The starting design was a 118-residue nanobody directed at an Imm33 domain-containing immunity protein from Cobetia.

Target sequence: MVLSELQIAMCEKHDAEYKPCMLSEIAGVAIDTVGLQPIQGVRLEGVKGETGWYLWAGDYSDTDDFFKPVHLEHIDKFFPEVKSYLGLGAGYKFIIDDEGYEDVWYEGCS

Starting nanobody: QVQLVESGGGLVQPGGSLRLSCAASGFTFSNYWMNWYRQVPGQGLEWVTSIIPAGYKFYADSVKGRFTVSRDNPKSTVSLQMNSLKPEDTGVYYCMAEIRSRNREEHWGQGTQVTVSS

Computed backbone of the complex, before any changes:
């Protein structure tokens, strides 16, 4: 299946409208958490040029630079596992691990 | 031992404000997803708001624009500022702390009563 088909299927599974990202858009990625579990994502309302996605693994840290700006075309370098979830719109969240755990839910944006 | 203690509830007139507080102990507060729920008379539990470890906030449509959630990780507290209160906001407000994972953790406070009535 191509990536767009995987993203659309994920949206259908959760009764969500498909909201794809542009590969040139930026996500916040906690690069230093690569390799940890579980992988977590939240999608906020994005401004122009931003997806609204914030992605990390394991524990959150309060450091000012925990999330780095990453163009989505480079996401495979950090969290290839998240790609099928990135079509979920603002207000969606997910938590996944490497043993098949998946939790996807919606709570409204601020 | 894990404890969540809500406070700040009371009786207030429509249009008024209240500030709820939730004091947490017995766990690493900064890693928990924090939530407020309410039990409205004659209805089930209703999700009100969440604030995740990173500080991003999520609100039910019914309270958006009127309620503001915040957290203070060093003090292990969550607050809910409730403005422009309506009679339908009446209920028992619960603080809930969770880790969503294969080994899910959920911790609930005992609740604080909010009554909005003239």
């Amino acid at each position: 299946m191509v990536l767009s088909e995987l993203q659309i299927a994920m949206c259908e599974k959760h009764d969500a409208e498909y909201k794809p990202c542009m590969l040139s858009e930026i996500a916040g990625v906690a690069i230093d958490t690569v390799g940890l579990q579980p992988i977590q994502g939240v999608r906020l309302e994005g401004v122009k040029g931003e997806t609204g996605w914030y992605l990390w693994a394991g524990d959150y840290s309060d450091t000012d630079d925990f999330f780095k700006p990453v163009h989505l075309e480079h996401i495979d370098k950090f969290f290839p596992e998240v790609k099928s979830y990135l079509g979920l719109g603002a207000g969606y969240k997910f938590i996944i691990d490497d043993e098949g755990y998946e939790d996807v839910w919606y709570e409204g944006c601020s | 031992q894990v404890q969540l203690v809500e406070s700040g509830g009371g009786l207030v007139q429509p249009g008024g404000s209240l500030r709820l507080s939730c004091a947490a102990s017995g766990f690493t507060f900064s890693n928990y997803w924090m939530n407020w729920y309410r039990q409205v008379p004659g209805q089930g539990l209703e999700w009100v708001t969440s604030i995740i470890p990173a500080g991003y906030k999520f609100y039910a449509d019914s309270v958006k624009g009127r309620f503001t959630v915040s957290r203070d990780n060093p003090k292990s507290t969550v607050s809910l500022q409730m403005n422009s209160l309506k009679p339908e906001d009446t209920g028992v407000y619960y603080c809930m702390a969770e880790i969503r994972s294969r080994n899910r953790e959920e911790h609930w406070g005992q609740g604080t009563q909010v009554t909005v009535s003239s």

Residues are numbered sequentially along each chain, without an antibody numbering scheme. The nanobody sat across the target's strands and neighboring loops. Its CDR1 residue Trp33 lay against target Val42, Trp56, Lys93 and Trp105, CDR2 stretched from target Tyr60 to the C-terminal tail, and CDR3 reached target Asp97, Glu99 and Asp103. All structures and binding effects here are a model's presumably sensible estimates, and none was measured.

Each round was compared with the parent sequence, the best design up to that point.

## Round 1

S50R replaced a CDR2 serine hydrogen-bonded to target Glu107, and S101R a CDR3 serine that grazed target Tyr101. Predicted affinity was essentially unchanged, and the parent sequence stayed. The nanobody adopted a different pose in which neither arginine made a steady contact, so the result said little about the original site.

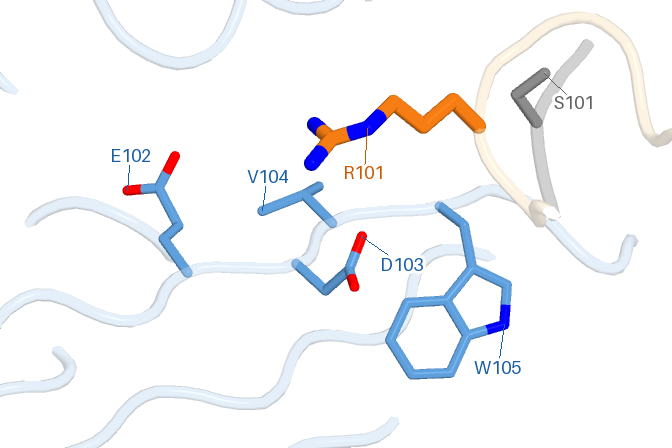
S101R near target Glu102, Asp103, Val104 and Trp105, with the old binder laid onto the new pose (old side chain gray, new orange, target blue). Throughout, dashed lines are the polar contacts of just the one model drawn; the description keeps to bonds found in a majority of the models.

## Round 2

Y56R changed a CDR2 tyrosine resting on target Leu44 and Tyr54. R100K changed a CDR3 arginine that lay against target Ile95 and Trp105 and formed a salt bridge with Asp103. The pair was computed to be unfavorable and was dropped. The variant could not be placed reliably. A charge may suit the greasy patch poorly, or lysine may lack arginine's reach and flat stacking surface.

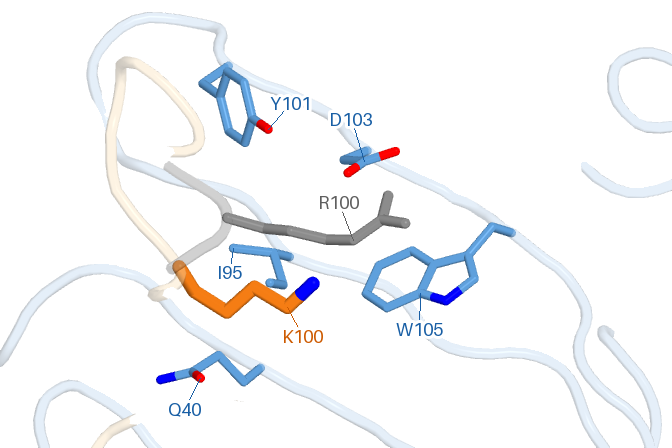
R100K with target Ile95, Asp103 and Trp105, the variant laid onto the earlier pose.

## Round 3

S50P and S101T altered the binder serines beside target Glu107 and Tyr101, respectively. The result was a poorer predicted binder and was discarded. No dependable pose emerged. Proline cannot donate serine's hydrogen bond and may distort the strand, though the threonine could also have contributed.

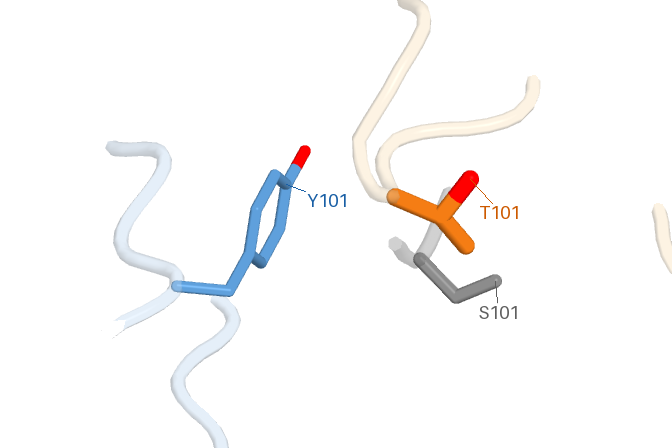
S101T beside target Tyr101.

## Round 4

In CDR2, I52T replaced an isoleucine touching target Val42, and F58S a phenylalanine lying against target Leu44, Lys93, Glu107 and Gly108. The modelled interaction got weaker, so neither was kept. The binding geometry became uncertain. Both mutations traded hydrophobic bulk for small polar groups, which probably left the interface underfilled.

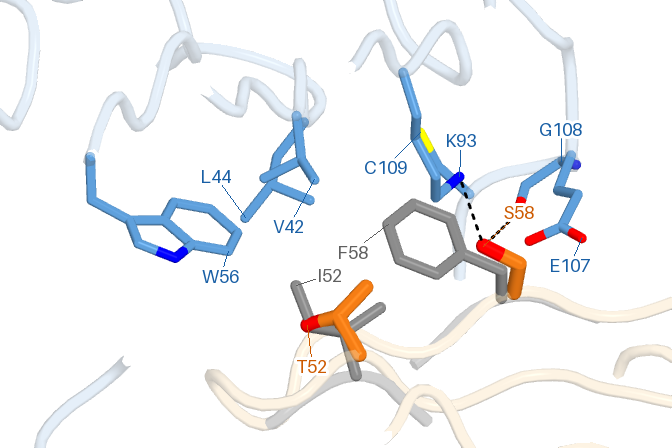
F58S and I52T with target Val42, Leu44, Lys93, Glu107 and Gly108.

## Round 5

Y56F removed the hydroxyl from the binder ring that rested on target Leu44 and Tyr54. Predicted affinity increased, and this became the parent sequence. Phe56 kept those neighbors and added target Val42 and Phe67, while binder Phe58 also reached Val42. Without a polar tip, the ring could presumably settle further into this hydrophobic patch.

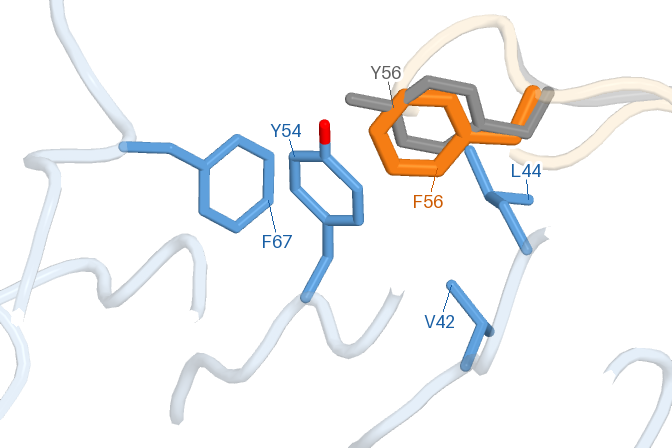
Y56F among target Val42, Leu44, Tyr54 and Phe67.

## Round 6

R102G removed a CDR3 side chain that formed salt bridges with target Asp97 and Glu99, hydrogen-bonded to the Glu99 backbone and lay against Tyr101. It was predicted to be very harmful and was rejected. The model found no convincing placement. Glycine offers no charge to this acidic patch and may also loosen the loop.

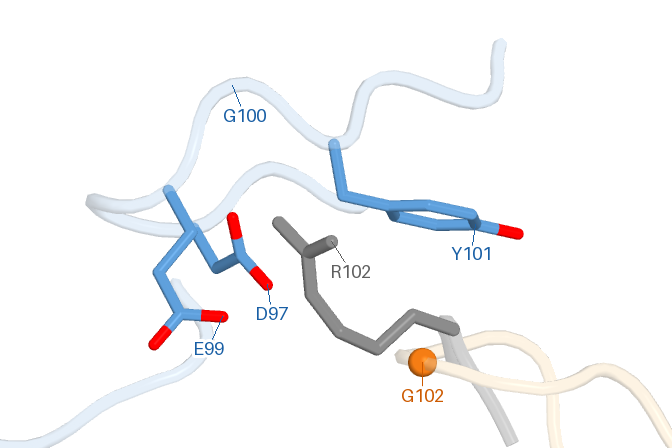
R102G with target Asp97, Glu99, Gly100 and Tyr101.

## Round 7

Y59I replaced a CDR2 tyrosine in contact with target Ser110. It was predicted to be harmless but no help, and the parent sequence stood. Ile59 still touched Ser110 and made a backbone-to-backbone hydrogen bond with target Gly108, a kind of bond that needs no particular side chain.

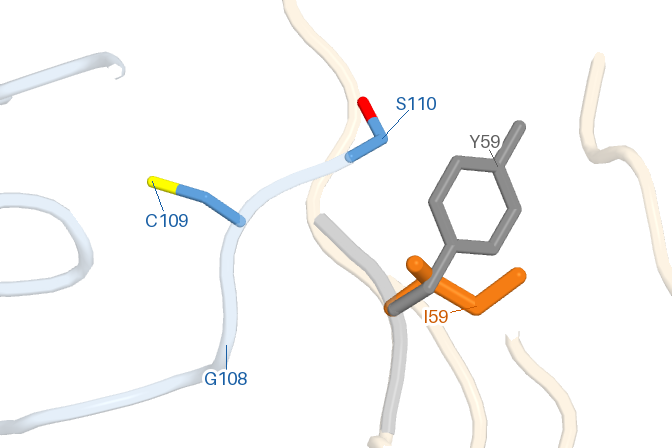
Y59I beside target Gly108, Cys109 and Ser110.

## Round 8

S50Y replaced the binder's hydrogen-bond partner for target Glu107, and I52T the isoleucine against target Val42. Predicted affinity hardly moved, and the pair was not adopted.

Tyr50 hydrogen-bonded to target Lys93, Trp105 and Glu107, while Thr52 only skimmed Val42. Binder Asn31 gained contact with target Asp59, and binder Phe58 with Glu107. However, binder Trp33 lost target Val42 and Trp56, and binder Trp47 lost Gly108. New polar bonds may have been offset by poorer packing.

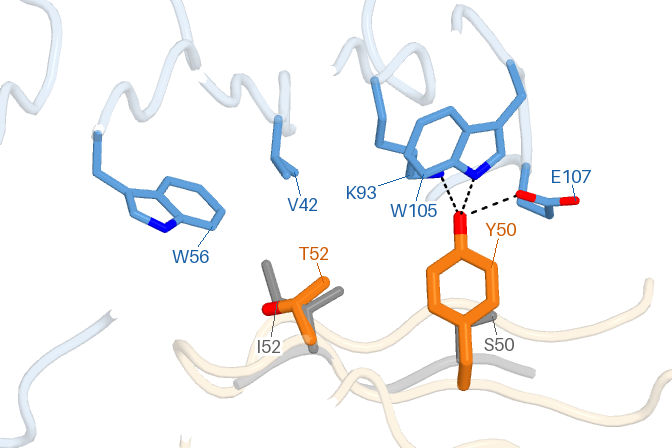
S50Y and I52T with target Val42, Lys93, Trp105 and Glu107.

## Round 9

N31K changed a CDR1 asparagine that only brushed target Asp59 and Tyr60. K57T changed a CDR2 lysine whose backbone hydrogen-bonded to that of target Ser110. Together they gave a better predicted binder, and both entered the parent sequence. Lys31 formed a salt bridge with Asp59, whereas Thr57 kept only faint contact with Ser110. The new charge pair is a plausible explanation, but neither mutation was tested alone.

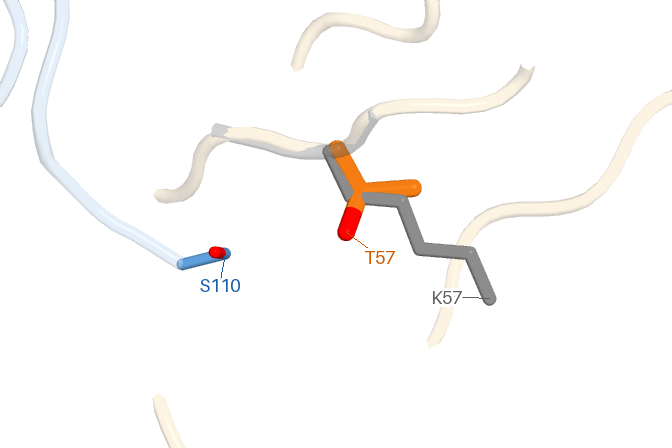
K57T beside target Ser110.

## Round 10

Y59I was applied to the updated parent sequence, where binder Tyr59 still touched target Ser110. The modelled interaction stayed about as strong, and tyrosine was retained. This time Ile59 merely grazed target Gly108 and Cys109, suggesting that the ring's contact with the tail mattered little.

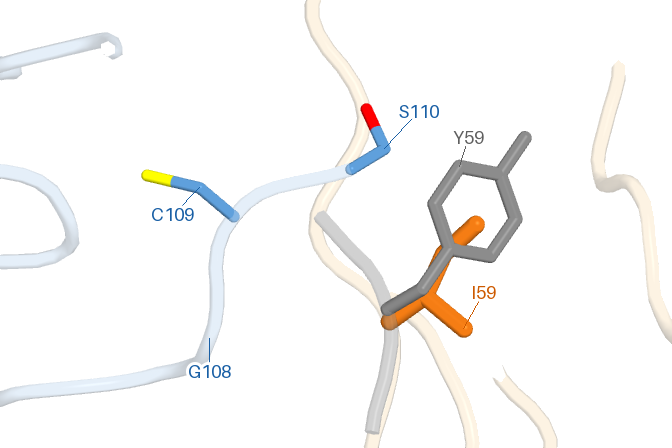
Y59I near target Gly108, Cys109 and Ser110.

## Round 11

R102G again removed the binder arginine that engaged target Asp97, Glu99 and Tyr101. Predicted affinity decreased sharply, and the arginine stayed. As before, there was no trustworthy pose, so the added Lys31 salt bridge apparently could not compensate.

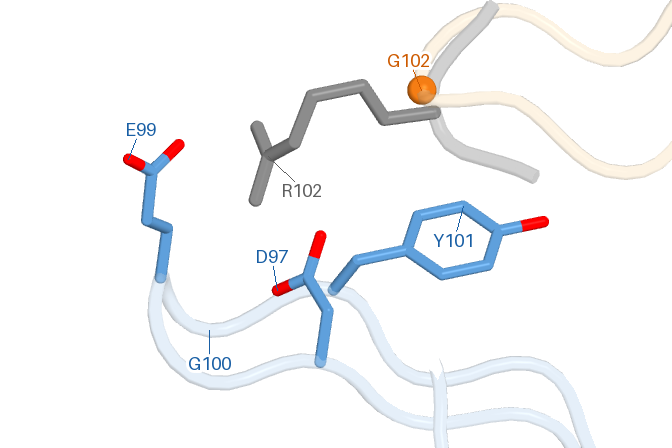
R102G with target Asp97, Glu99 and Tyr101, the variant laid onto the earlier pose.

## Round 12

T57H replaced the binder threonine in faint contact with target Ser110. The mutation was computed to be unfavorable and was set aside. His57 touched Ser110 just as lightly. Elsewhere, binder Trp33 lost target Trp56, and framework Lys64 lost its hydrogen bond to the target Cys109 backbone. The ring may have shifted the nanobody, but its own contacts offered no explanation.

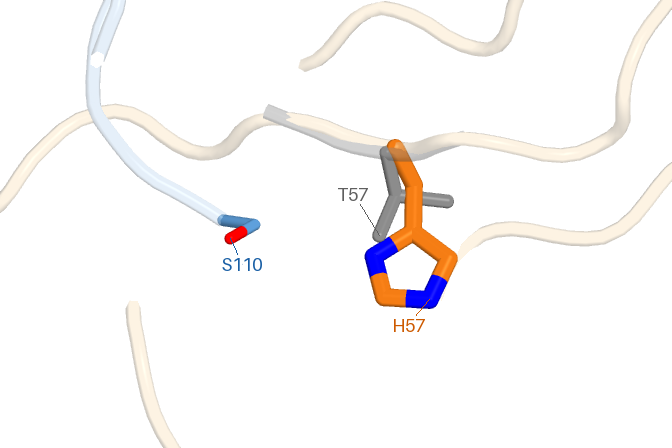
T57H beside target Ser110.

## Round 13

P53L changed a CDR2 proline resting on target Tyr60. The modelled interaction weakened, and proline was kept. Leu53 still met Tyr60, although binder Trp33 lost target Trp56. Proline's rigidity may help shape this loop in a way that leucine cannot.

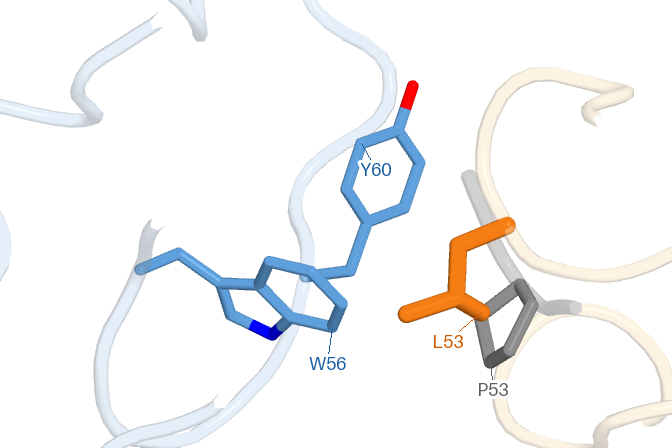
P53L with target Trp56 and Tyr60.

## Round 14

Y59H replaced the binder tyrosine beside target Ser110. It was computed to be neutral, leaving the parent sequence unchanged. His59 made a main-chain hydrogen bond with target Gly108. Binder Phe58 gained target Glu107, while binder Trp33 lost Val42. Like isoleucine, histidine seemed acceptable where the backbone could do the bonding.

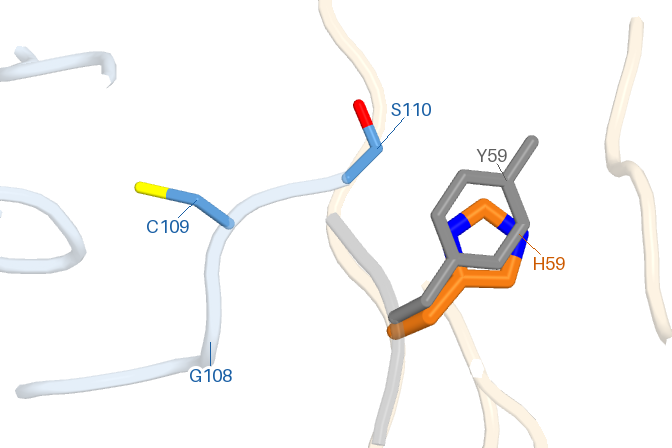
Y59H beside target Gly108, Cys109 and Ser110.

## Round 15

S50N changed the binder serine hydrogen-bonded to target Glu107. It was predicted to be helpful and joined the parent sequence. Asn50 kept that bond, and binder Phe58 gained target Gly91. The longer amide may meet the glutamate more comfortably, though the contacts did not establish this.

The binder also lost the Trp33 contact with target Trp56 and the Lys64 bond to target Cys109. Those losses alone therefore probably did not explain rounds 12 and 13.

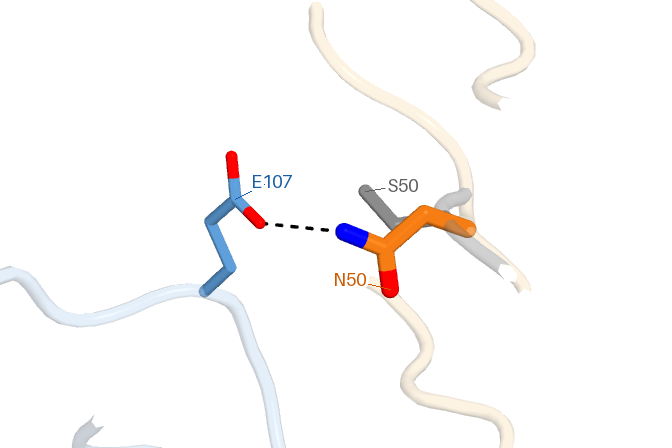
S50N with target Glu107.

## Round 16

F58Y added a hydroxyl to the binder ring lodged among target Val42, Leu44, Gly91, Lys93, Gly108 and Cys109. Y59F removed one from its neighbor, whose backbone bonded to that of target Cys109. This was a much poorer predicted binder and was not carried forward.

Tyr58 lost Val42 and Gly91, and Phe59 only brushed the tail. Binder Trp47 lost target Gly108, and binder Lys64 switched its bond from target Ser110 to Cys109. Since position 59 had tolerated other residues, a hydroxyl crowding the snug site at 58 is the likelier cause, although it was not isolated.

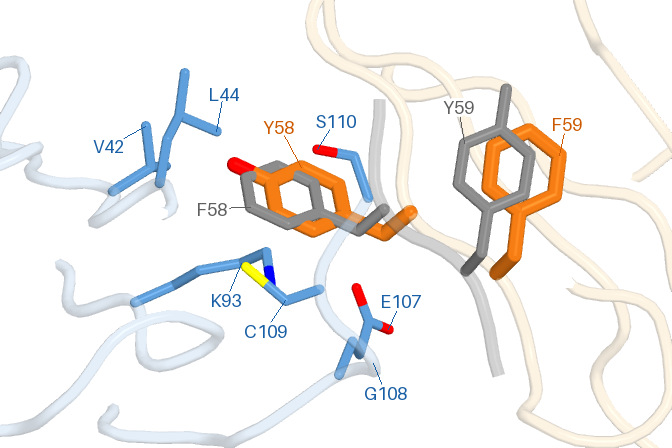
F58Y and Y59F with target Val42, Leu44, Lys93, Gly108 and Cys109.

## Round 17

A54Y enlarged a CDR2 alanine tucked against target Tyr60 and Phe67. R102M replaced the binder arginine that paired with target Asp97 and Glu99 and touched Tyr101. The modelled interaction got far weaker, and both were rejected. No reliable pose remained. Methionine, like glycine, cannot form the salt bridges, and the tyrosine may also have been too large.

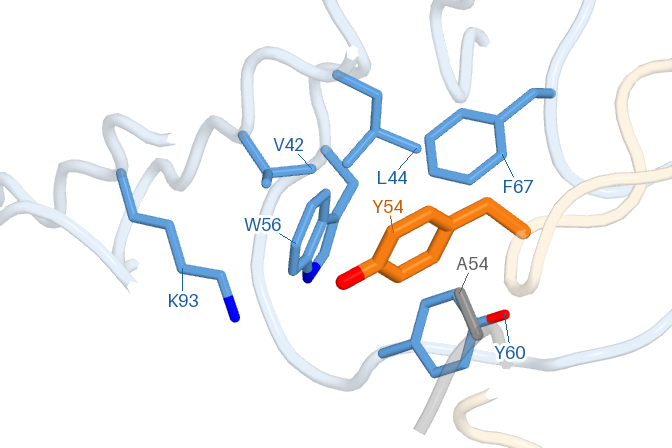
A54Y with target Trp56, Tyr60 and Phe67.

## The final design and what the target wants

The best design came from round 15 and carried N31K, S50N, Y56F and K57T. It was a far better predicted binder than the start, with a confidently modelled interface.

Final nanobody: QVQLVESGGGLVQPGGSLRLSCAASGFTFSKYWMNWYRQVPGQGLEWVTNIIPAGFTFYADSVKGRFTVSRDNPKSTVSLQMNSLKPEDTGVYYCMAEIRSRNREEHWGQGTQVTVSS

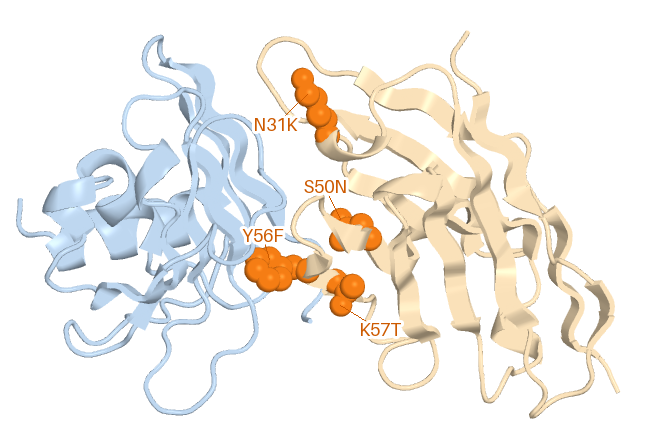
The final complex, with the target pale blue, the binder pale orange and the side chains that differ from the start as orange spheres.

The predictions favored a hydrophobic center, with binder Phe56 and Phe58 covering target Val42 and Leu44, flanked by binder Trp33 and Ile52. Phenylalanine was preferred to tyrosine at 56. Variants that included arginine at 56, or serine or tyrosine at 58, fared worse, though each carried another mutation.

Around that center, the predictions favored positive charges facing the target's acidic residues. Binder Arg102, paired with target Asp97 and Glu99, had the clearest support. Binder Arg100 and Arg104 met target Asp103, and binder Lys31 met target Asp59. Asparagine was the best residue tried at binder position 50, donating a hydrogen bond to target Glu107. Binder Glu98 remained near that same glutamate, a like-charge pairing that no round tested.

Binder position 59 accepted tyrosine, isoleucine or histidine, apparently because it worked mainly through its backbone. The predictions argued against leucine in place of binder Pro53, histidine at binder position 57 and, most consistently, removing binder Arg102.